The starting design was a 125-residue nanobody directed at a maleate cis-trans isomerase family protein from Burkholderiaceae. All structures and binding effects described here came from computation, not measurement.

Target sequence: MEYSYIEGFPEMRYQAYKRLGVLVPATNTTVEADFQRNLVPGVSIHSARLTIADGELSSATLDGMNSVLTNAVRDLAAAHVDAIAYGCTSGSFYKGPGWDEAVMKLIREIAGVPAVATSPSVVSALRASGAKRLCVVTPYPTDLNARLRMYLENAGFEVAVILGDQRSAARGHRAVNDQDPAEIAAFAIRNWTGDADALFCSCTAWRAMDAIPEIRAATGKPVITSNQATIWASMRLLAPSAAA

Starting nanobody, numbered sequentially rather than by an antibody scheme: QVQLQESGGGTVQPGGSLKLSCSAAPEKFIRLLGAGWFRQAPGQEREFVAGIELSGGSTYYADSVKGRFTISRDNAMNAVYLQMNSVKAEDTAVYYCAAIALLPFSKSQEAYAYWGQGTQVTVSS

This is the structural model for those sequences.
């Protein structure tokens, strides 16, 4: 009988189980699915949902969502998660510089564990890919796209193009969650500018991770999505490297 | 969680050869997007040595090792290798295996989510 559950590495006697807490907008059905499919064995997710009004995203709806943040973080802390990810792009950028850190600080103070949030995870992933000049596609209304542009420019990126897909931008959260990845890819490719060095698909509710292969094949450039970046930052947080 | 394990380090004479190996668990390299080797000499910053895109097989090298080192992979053995030929004293360092799980391939160490503990390579007479 083996001491290890990991096929192909019999000398490993035990692999520690890690729990990732994920704060998810209540209407979002994409974050949990993307995390589940992209987590390595030995990590589980445990979500707490942030109540949010359905309809067009705005500062007011995001304020409402963030008003329940403390209780959701306490629920995750009760599960003794090893780290927490805040799984909403707009919820972490919409108030401008410093808000993203304030969210992560609150999570760390309440739960006593490391935390990441989507918007700063996106910035880090874009930097890691060497991106400087971005093409950005979103399902957001114009006001949120303007805030996202300012957030990315403040982080040092040039935003060549930012466009919201109108088929989902005004139709509510279910339309965003249900949008076919092929439609997301087509929108991104149609609006790609050849002088950008990366494409960013914003929104954790958008099924953009499934669109990455098609977009990469068409553009030949790095593609970063909100969920991809958040998962990557979370895994780094759970798996300290020898470099630390 | 992915654990990387290096092997094959040791002492080698100048001009000699050494082969480093890296294994991964529980994830297999075929499911990862990239792998690389970094090195760090005492008092120096960690530097990129060699990398491979695991989906397409493209390889990349630091200028200081081009023509002397070769990165390769073996999906059947679930391993990534660094063949070090014509080694020089300046190749003395701790060598780290690292992997990219979700981001596009990059030489930047920030893109690498998983790291091994390192294996010492010493080039001496």
């Amino acid at each position: 009988m083996e001491y290890s559950y990991i096929e192909g590495f019999p000398e490993m006697r035990y692999q520690a189980y890690k729990r990732l807490g994920v704060l998810v907008p209540a209407t979002n059905t994409t974050v949990e699915a993307d995390f589940q499919r992209n987590l390595v064995p030995g990590v589980s997710i445990h979500s707490a949902r942030l109540t949010i009004a359905d309809g067009e995203l705005s500062s007011a709806t995001l304020d409402g969502m963030n008003s329940v943040l403390t209780n959701a973080v306490r629920d995750l802390a009760a599960a003794h998660v090893d780290a927490i990810a805040y799984g909403c792009t707009s919820g972490s950028f919409y108030k401008g510089p410093g808000w993203d850190e304030a969210v992560m600080k609150l999570i760390r103070e309440i739960a006593g564990v490391p935390a990441v949030a989507t918007s700063p995870s996106v910035v880090s992933a874009l930097r890691a890919s060497g991106a400087k000049r971005l093409c950005v596609v979103t399902p957001y209304p114009t006001d949120l796209n303007a805030r996202l542009r300012m957030y990315l420019e403040n982080a040092g990126f040039e935003v060549a193009v930012i466009l919201g897909d109108q088929r989902s931008a005004a139709r509510g959260h279910r339309a965003v969650n249900d949008q076919d990845p092929a439609e997301i890819a087509a929108f991104a490719i149609r609006n790609w500018t050849g002088d950008a060095d990366a494409l960013f698909c914003s929104c954790t509710a958008w099924r953009a991770m499934d669109a990455i292969p098609e977009i990469r094949a068409a553009t030949g450039k790095p593609v970063i999505t909100s969920n991809q970046a958040t998962i990557w930052a979370s895994m780094r947080l759970l798996a300290p490297s020898a470099a630390a | 969680q992915v654990q990387l394990q290096e092997s094959g380090g040791g002492t080698v004479q100048p001009g000699g050869s050494l082969k480093l190996s890296c294994s991964a668990a529980p994830e297999k390299f075929i499911r990862l997007l990239g792998a690389g080797w970094f090195r760090q000499a005492p008092g120096q910053e960690r530097e990129f040595v060699a990398g491979i895109e695991l989906s397409g097989g493209s390889t990349y090298y630091a200028d200081s090792v081009k023509g002397r080192f070769t990165i390769s992979r073996d999906n059947a053995m679930n391993a990534v290798y660094l063949q070090m030929n014509s080694v020089k004293a300046e190749d003395t360092a701790v060598y780290y295996c690292a992997a990219i799980a979700l981001l596009p391939f990059s030489k930047s160490q920030e893109a690498y989510a998983y790291w091994g503990q390192g294996t010492q390579v010493t080039v001496s007479s």

The nanobody sat on the target mainly through CDR3. Its Leu102 and Leu103 lay against a helical surface around the target's Gln228 and Trp232, while Ser106 and Glu110 reached the target's Ala128. Its N-terminus and CDR1 met a target loop at Val40 and Pro41. Each mutant was made from the baseline, the best design up to that point.

## Mutant 1: A111Y

Ala111, in CDR3, hydrogen-bonded through its backbone to the target's Trp232. With A111Y, predicted affinity decreased relative to the baseline, and no reliable pose emerged. A backbone bond needs no large side chain, and the tyrosine ring may have crowded it.

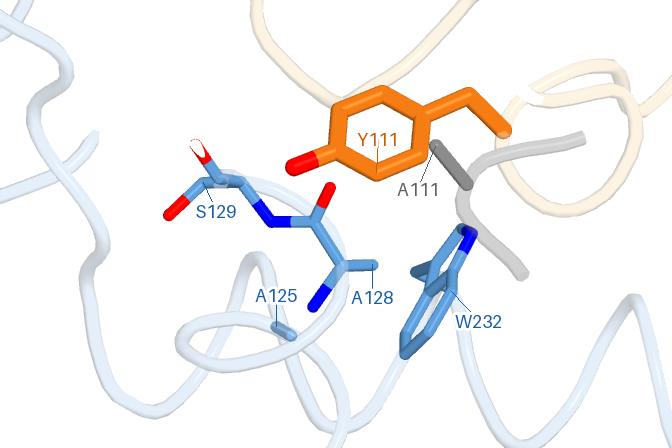
A111Y near the target's Ala128 and Trp232, with the old side chain gray, the new one orange and target residues blue. In every panel, a dashed line is a polar contact in that particular model; the description keeps to bonds found in a majority of the models.

## Mutant 2: Y112I

Tyr112, also in CDR3, only grazed the target's Arg236. The call for Y112I was that predicted binding went down, with the pose uncertain. So faint a contact explains little; the tyrosine may instead have supported the loop's shape.

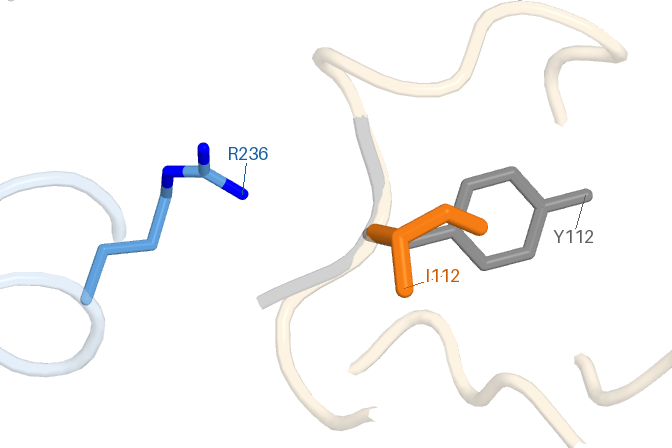
Y112I beside the target's Arg236.

## Mutant 3: R31S/L103V

Arg31, in CDR1, had no stable target contact, whereas Leu103 rested against the target's Ala125, Gln228 and Trp232. Introduced into this binder, R31S/L103V was a predicted setback and gave no dependable pose. Valine's shorter reach was a plausible cause, though this pair alone could not show it.

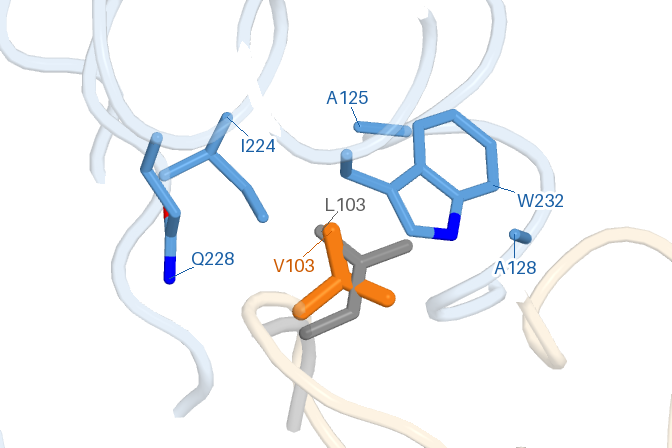
L103V near the target's Ala125, Gln228 and Trp232.

## Mutant 4: L103G/Y114I

This pair replaced Leu103 again, along with CDR3's Tyr114, which touched the target's Ala239. Given L103G/Y114I, the mutant was expected to fall short of the baseline. Its placement was uncertain. Glycine removes a hydrophobic side chain entirely and isoleucine lacks tyrosine's broad ring, so either could have mattered.

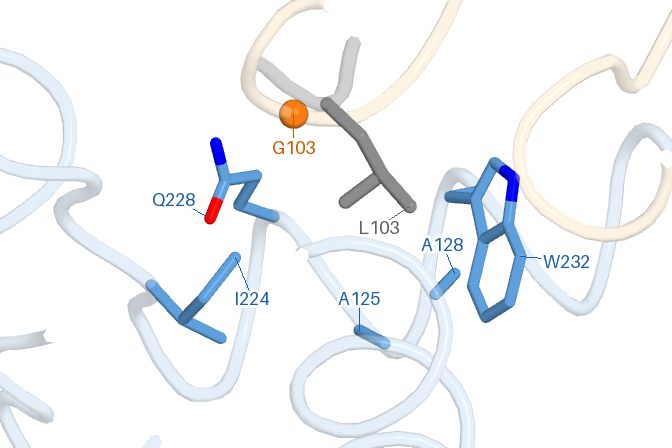
L103G, laid onto the baseline pose, near the target's Ala125, Gln228 and Trp232.

## Mutant 5: P104G/E110S

In CDR3, Pro104 lay against the target's Pro222 and Ile224, and Glu110 against its Ala128. For this binder, P104G/E110S was predicted to hinder binding, leaving the pose unresolved. Glycine may have loosened the loop, or serine may have been too short to keep contact.

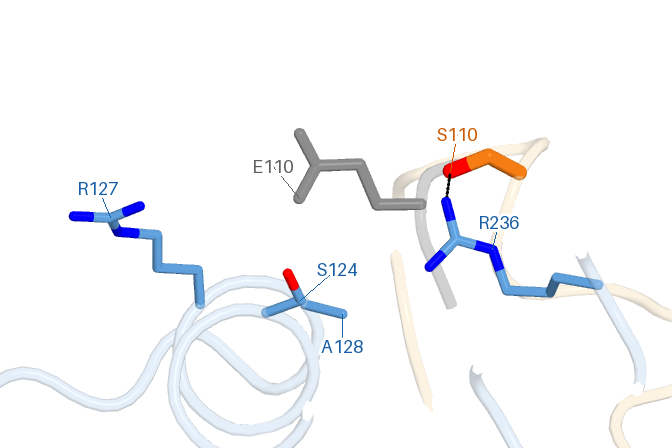
E110S near the target's Arg127, Ala128 and Arg236.

## Mutant 6: L103V

Here Leu103, with its contacts to the target's Ala125, Gln228 and Trp232, was changed alone. Relative to the baseline, L103V seemed in the model to disfavor complex formation, and no trustworthy pose appeared. Valine therefore sufficed for a loss without R31S, probably because, one carbon smaller, it underfilled the site.

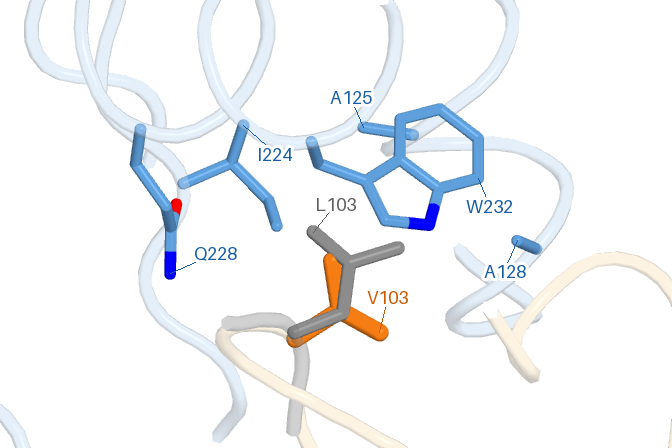
L103V, laid onto the baseline pose, near the target's Ile224, Gln228 and Trp232.

## Mutant 7: E110F/Y112D

Glu110 touched the target's Ala128, and Tyr112 brushed its Arg236. With E110F/Y112D, predicted affinity fell below the baseline's, without a settled pose. Aspartate might in principle pair with the arginine, but any such benefit apparently failed to offset losing the tyrosine or the glutamate.

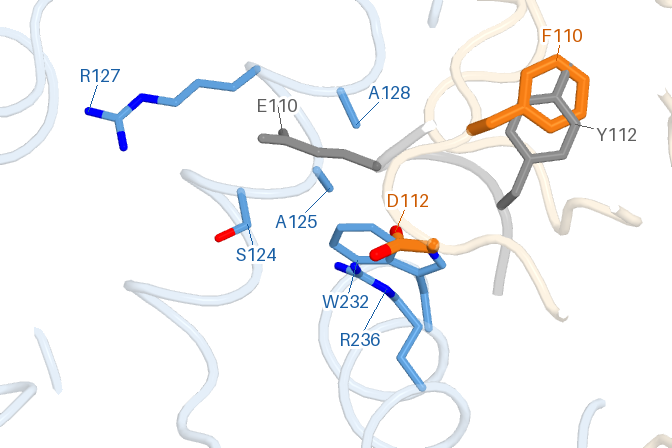
E110F/Y112D, laid onto the baseline pose, near the target's Ala128, Trp232 and Arg236.

## Mutant 8: P26W/A111M

CDR1's Pro26 leaned on the target's Pro41, and Ala111 made the backbone bond to its Trp232. For P26W/A111M, the computed call was that binding went down. The pose was unreliable. Crowding at 111 would fit the A111Y result, although the bulky tryptophan could also have contributed.

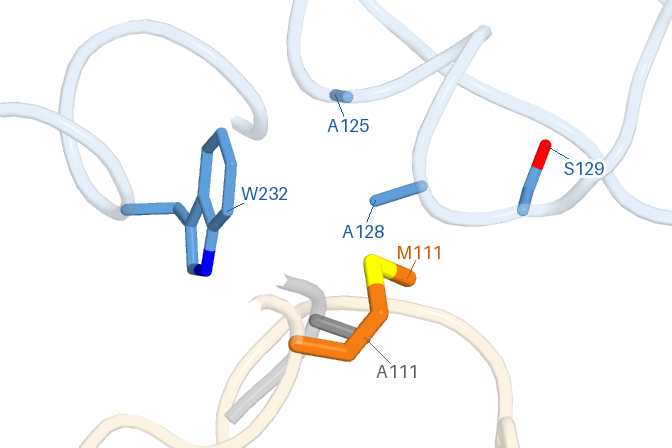
A111M near the target's Ala128, Ser129 and Trp232.

## Mutant 9: A111V/Y112L

These substitutions replaced the binder's neighboring contacts with the target's Trp232 and Arg236. Introduced together, A111V/Y112L was a modelled setback for binding, with no clear placement. Even valine may have been too large at 111, but the loss of Tyr112 was an equally plausible cause.

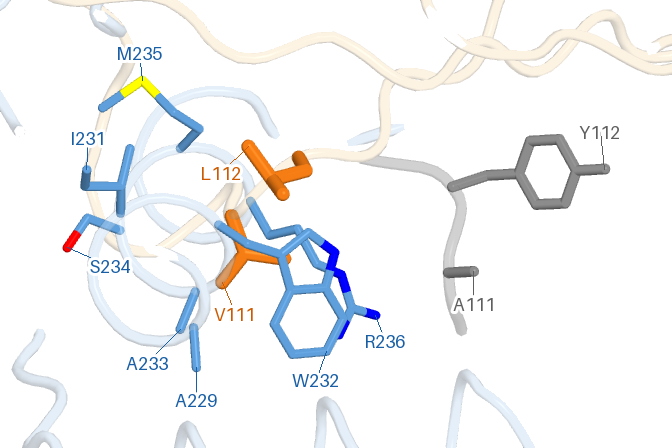
A111V/Y112L, laid onto the baseline pose, near the target's Trp232, Met235 and Arg236.

## Mutant 10: L103I

Leu103, still against the target's Ala125, Gln228 and Trp232, was exchanged for its isomer. Given L103I, the mutant was expected to surpass the baseline by a wide margin, and it became the new baseline.

Ile103 kept the target's Gln228 and Trp232 and traded Ala125 for Ile224, which the binder's Pro104 released. The binder's Ala113 also gained contact with the target's Arg236. Isoleucine branches nearer the backbone than leucine, and that shape probably fitted better. Valine shares the branching, so length seemed to matter too.

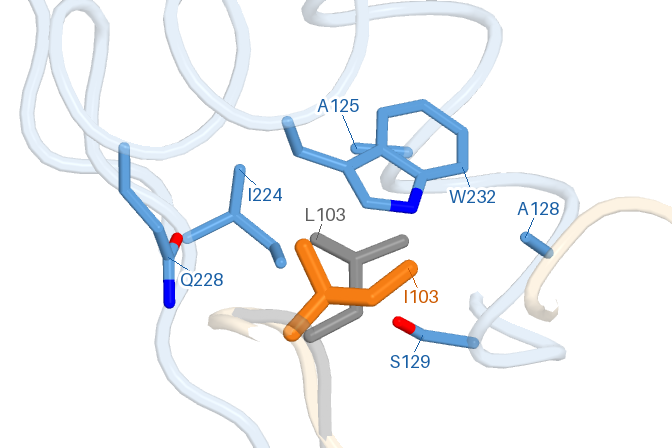
L103I among the target's Ala125, Ile224, Gln228 and Trp232.

## Mutant 11: L102K/Y112W

Leu102 now contacted the target's Asn38, Ile231, Trp232 and Met235, and its backbone hydrogen-bonded to Gln228. Tyr112 still skimmed the target's Arg236. For this binder, L102K/Y112W was predicted to hinder binding severely, and no credible pose remained. A long, charged lysine probably suited this largely hydrophobic spot poorly, though tryptophan's part could not be separated.

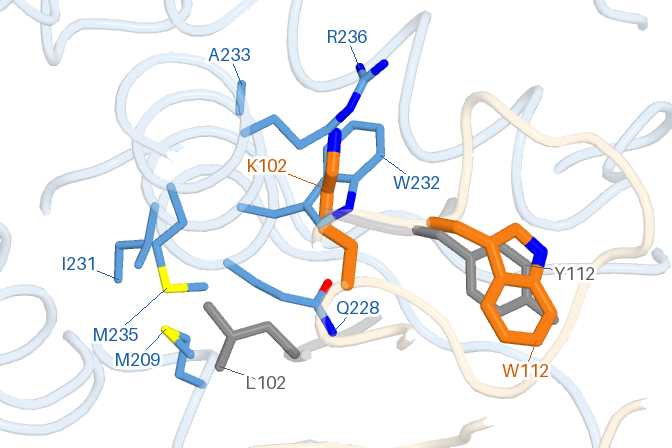
L102K/Y112W, laid onto the baseline pose, near the target's Ile231, Trp232 and Arg236.

## Mutant 12: S108N/A113V

In CDR3, Ser108 lightly touched the target's Ala128, and Ala113 rested on its Arg236. Relative to the baseline, S108N/A113V seemed in the model to favor complex formation, and both substitutions were carried forward.

Asn108 made fuller contact with the target's Ala128, while Val113 reached Met235 as well as Arg236. Both modest enlargements plausibly filled spare room, with valine suiting methionine and the aliphatic stem of arginine. Neither was tested alone.

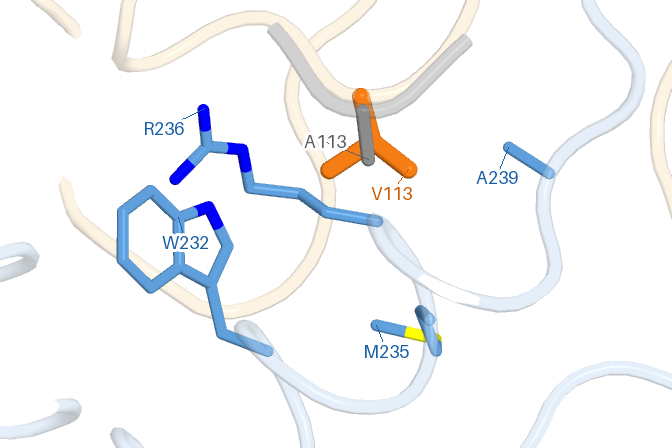
A113V beside the target's Met235 and Arg236.

## Mutant 13: L33N/A101V

CDR1's Leu33 had no lasting target contact, and CDR3's Ala101 only brushed the target's Trp232 and Met235. With L33N/A101V, predicted affinity increased, making this the baseline.

Asn33 still made no steady contact, and Val101 merely grazed the target's Val40 and Trp232. Elsewhere, the binder's Val2, Pro26 and Pro104 regained the target's Val40, Pro41 and Ile224, respectively, while Leu102 lost Trp232 and Met235. The substituted residues' own contacts did not explain the gain; the binder may have settled slightly differently.

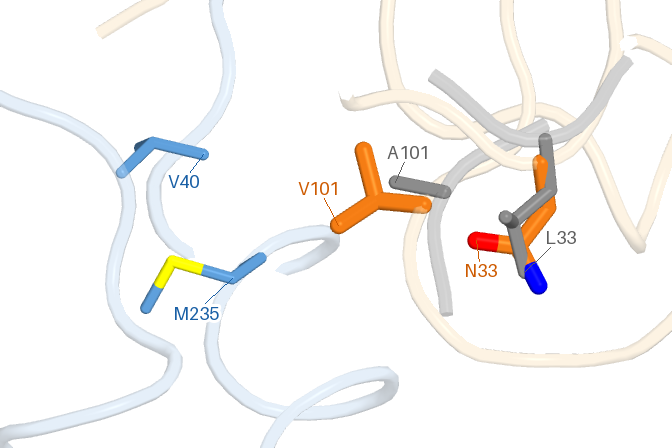
L33N/A101V, with the target's Val40 and Met235.

## Mutant 14: I103V/Y114L

Ile103 lay against the target's Ile224, Gln228 and Trp232, and Tyr114 spanned its Val40 and Ala239. The call for I103V/Y114L was that predicted binding went down, so the baseline stayed.

Val103 lost the target's Ile224, and Leu114 held no stable contact. The binder's Gln1 also lost its hydrogen bond to the target's Leu238 backbone. New contacts with the target's Met235 and Arg236 apparently did not compensate. Both smaller side chains probably left gaps.

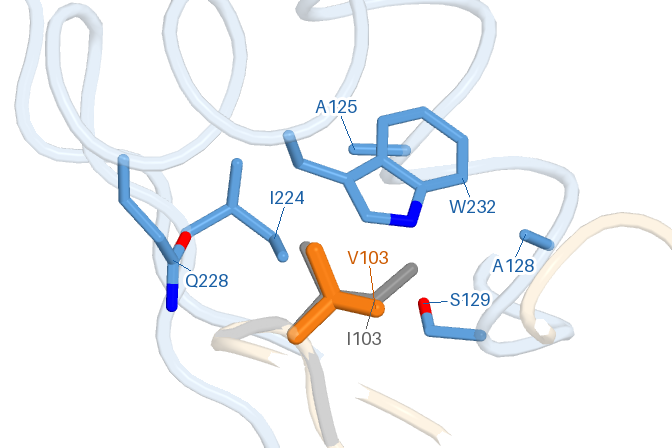
I103V near the target's Ile224, Gln228 and Trp232.

## Mutant 15: L102F/S106M

Leu102 touched the target's Asn38 and Ile231 and kept its backbone bond to Gln228. CDR3's Ser106 hydrogen-bonded to the backbone of the target's Ala128. Introduced into this binder, L102F/S106M was a large predicted setback, with the pose in doubt. Phenylalanine may have been too bulky, and methionine lacks serine's hydrogen-bonding hydroxyl.

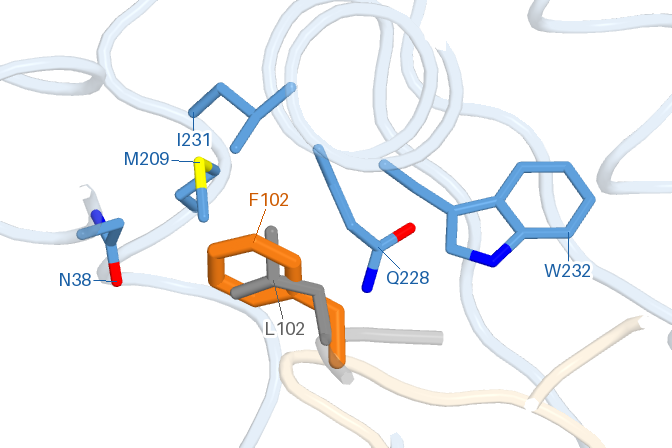
L102F near the target's Asn38, Gln228 and Ile231.

## Mutant 16: K28S/L102A

CDR1's Lys28 had no persistent target contact, while Leu102 still met the target's Asn38, Ile231 and Gln228. Given K28S/L102A, the mutant was expected to surpass the baseline, and it was kept.

Ala102 preserved the backbone bond to the target's Gln228 and contacted Trp232, while Ser28 brushed Pro41. The binder's Arg31 gained hydrogen bonds to the backbone of the target's Arg37 and Leu39, and Gln1 gained contact with Val40, although a few contacts, including Pro26's, were lost. Smaller side chains may have let CDR1 settle differently against the target, but neither substitution was isolated.

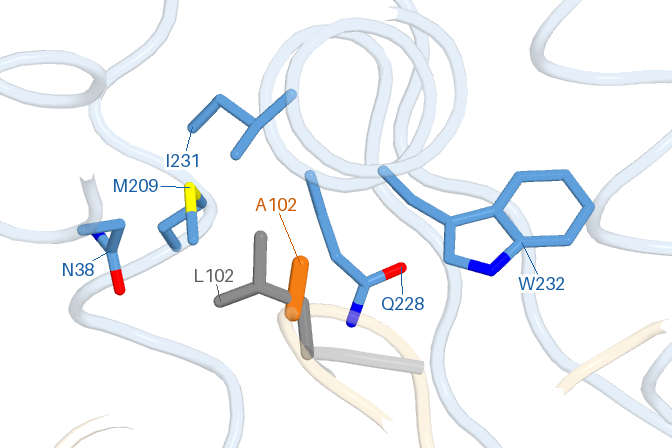
L102A near the target's Asn38, Gln228 and Trp232.

## The resulting design

The best design overall carried K28S/L33N/A101V/L102A/L103I/S108N/A113V. It was predicted to bind far better than the start, with a confidently modelled interface.

Final sequence: QVQLQESGGGTVQPGGSLKLSCSAAPESFIRLNGAGWFRQAPGQEREFVAGIELSGGSTYYADSVKGRFTISRDNAMNAVYLQMNSVKAEDTAVYYCAAIVAIPFSKNQEAYVYWGQGTQVTVSS

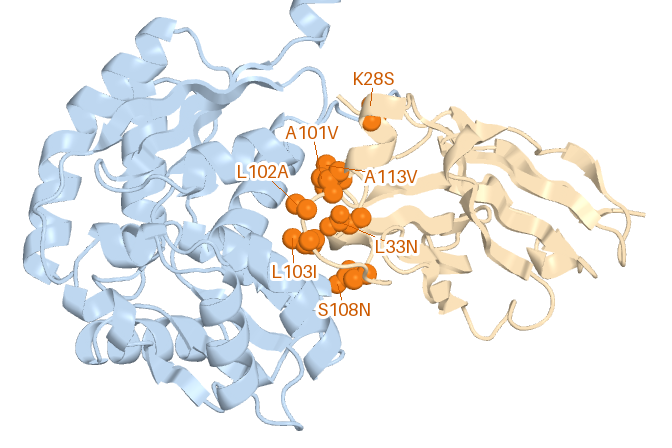
The final complex, with the target pale blue, the binder pale orange and side chains that differ from the start as orange spheres.

The predictions favored a CDR3 fitted closely around the target's Gln228 and Trp232. Binder position 103 did best with isoleucine, the clearest single-substitution gain. Alanine was favored at 102 and 111, where the backbone supplied the hydrogen bonds. Valines at 101 and 113 met the target's Met235, and Asn108 and the Ser106 hydroxyl met its Ala128, though these were only ever changed within pairs.

Around that core, the final model kept Pro104 against the target's Pro222 and Ile224, and Tyr114 against Val40 and Ala239. The binder's Gln1, Val2 and Arg31 held the region around the target's Val40, and its Glu53 and Glu110 formed salt bridges with the target's Arg216 and Arg236, respectively.

The predictions argued against shortening 103, enlarging 111 or replacing Tyr112. Less certainly, because the evidence came from pairs, they also disfavored bulk or charge at 102 and the loss of Pro104, Ser106, Glu110 or Tyr114.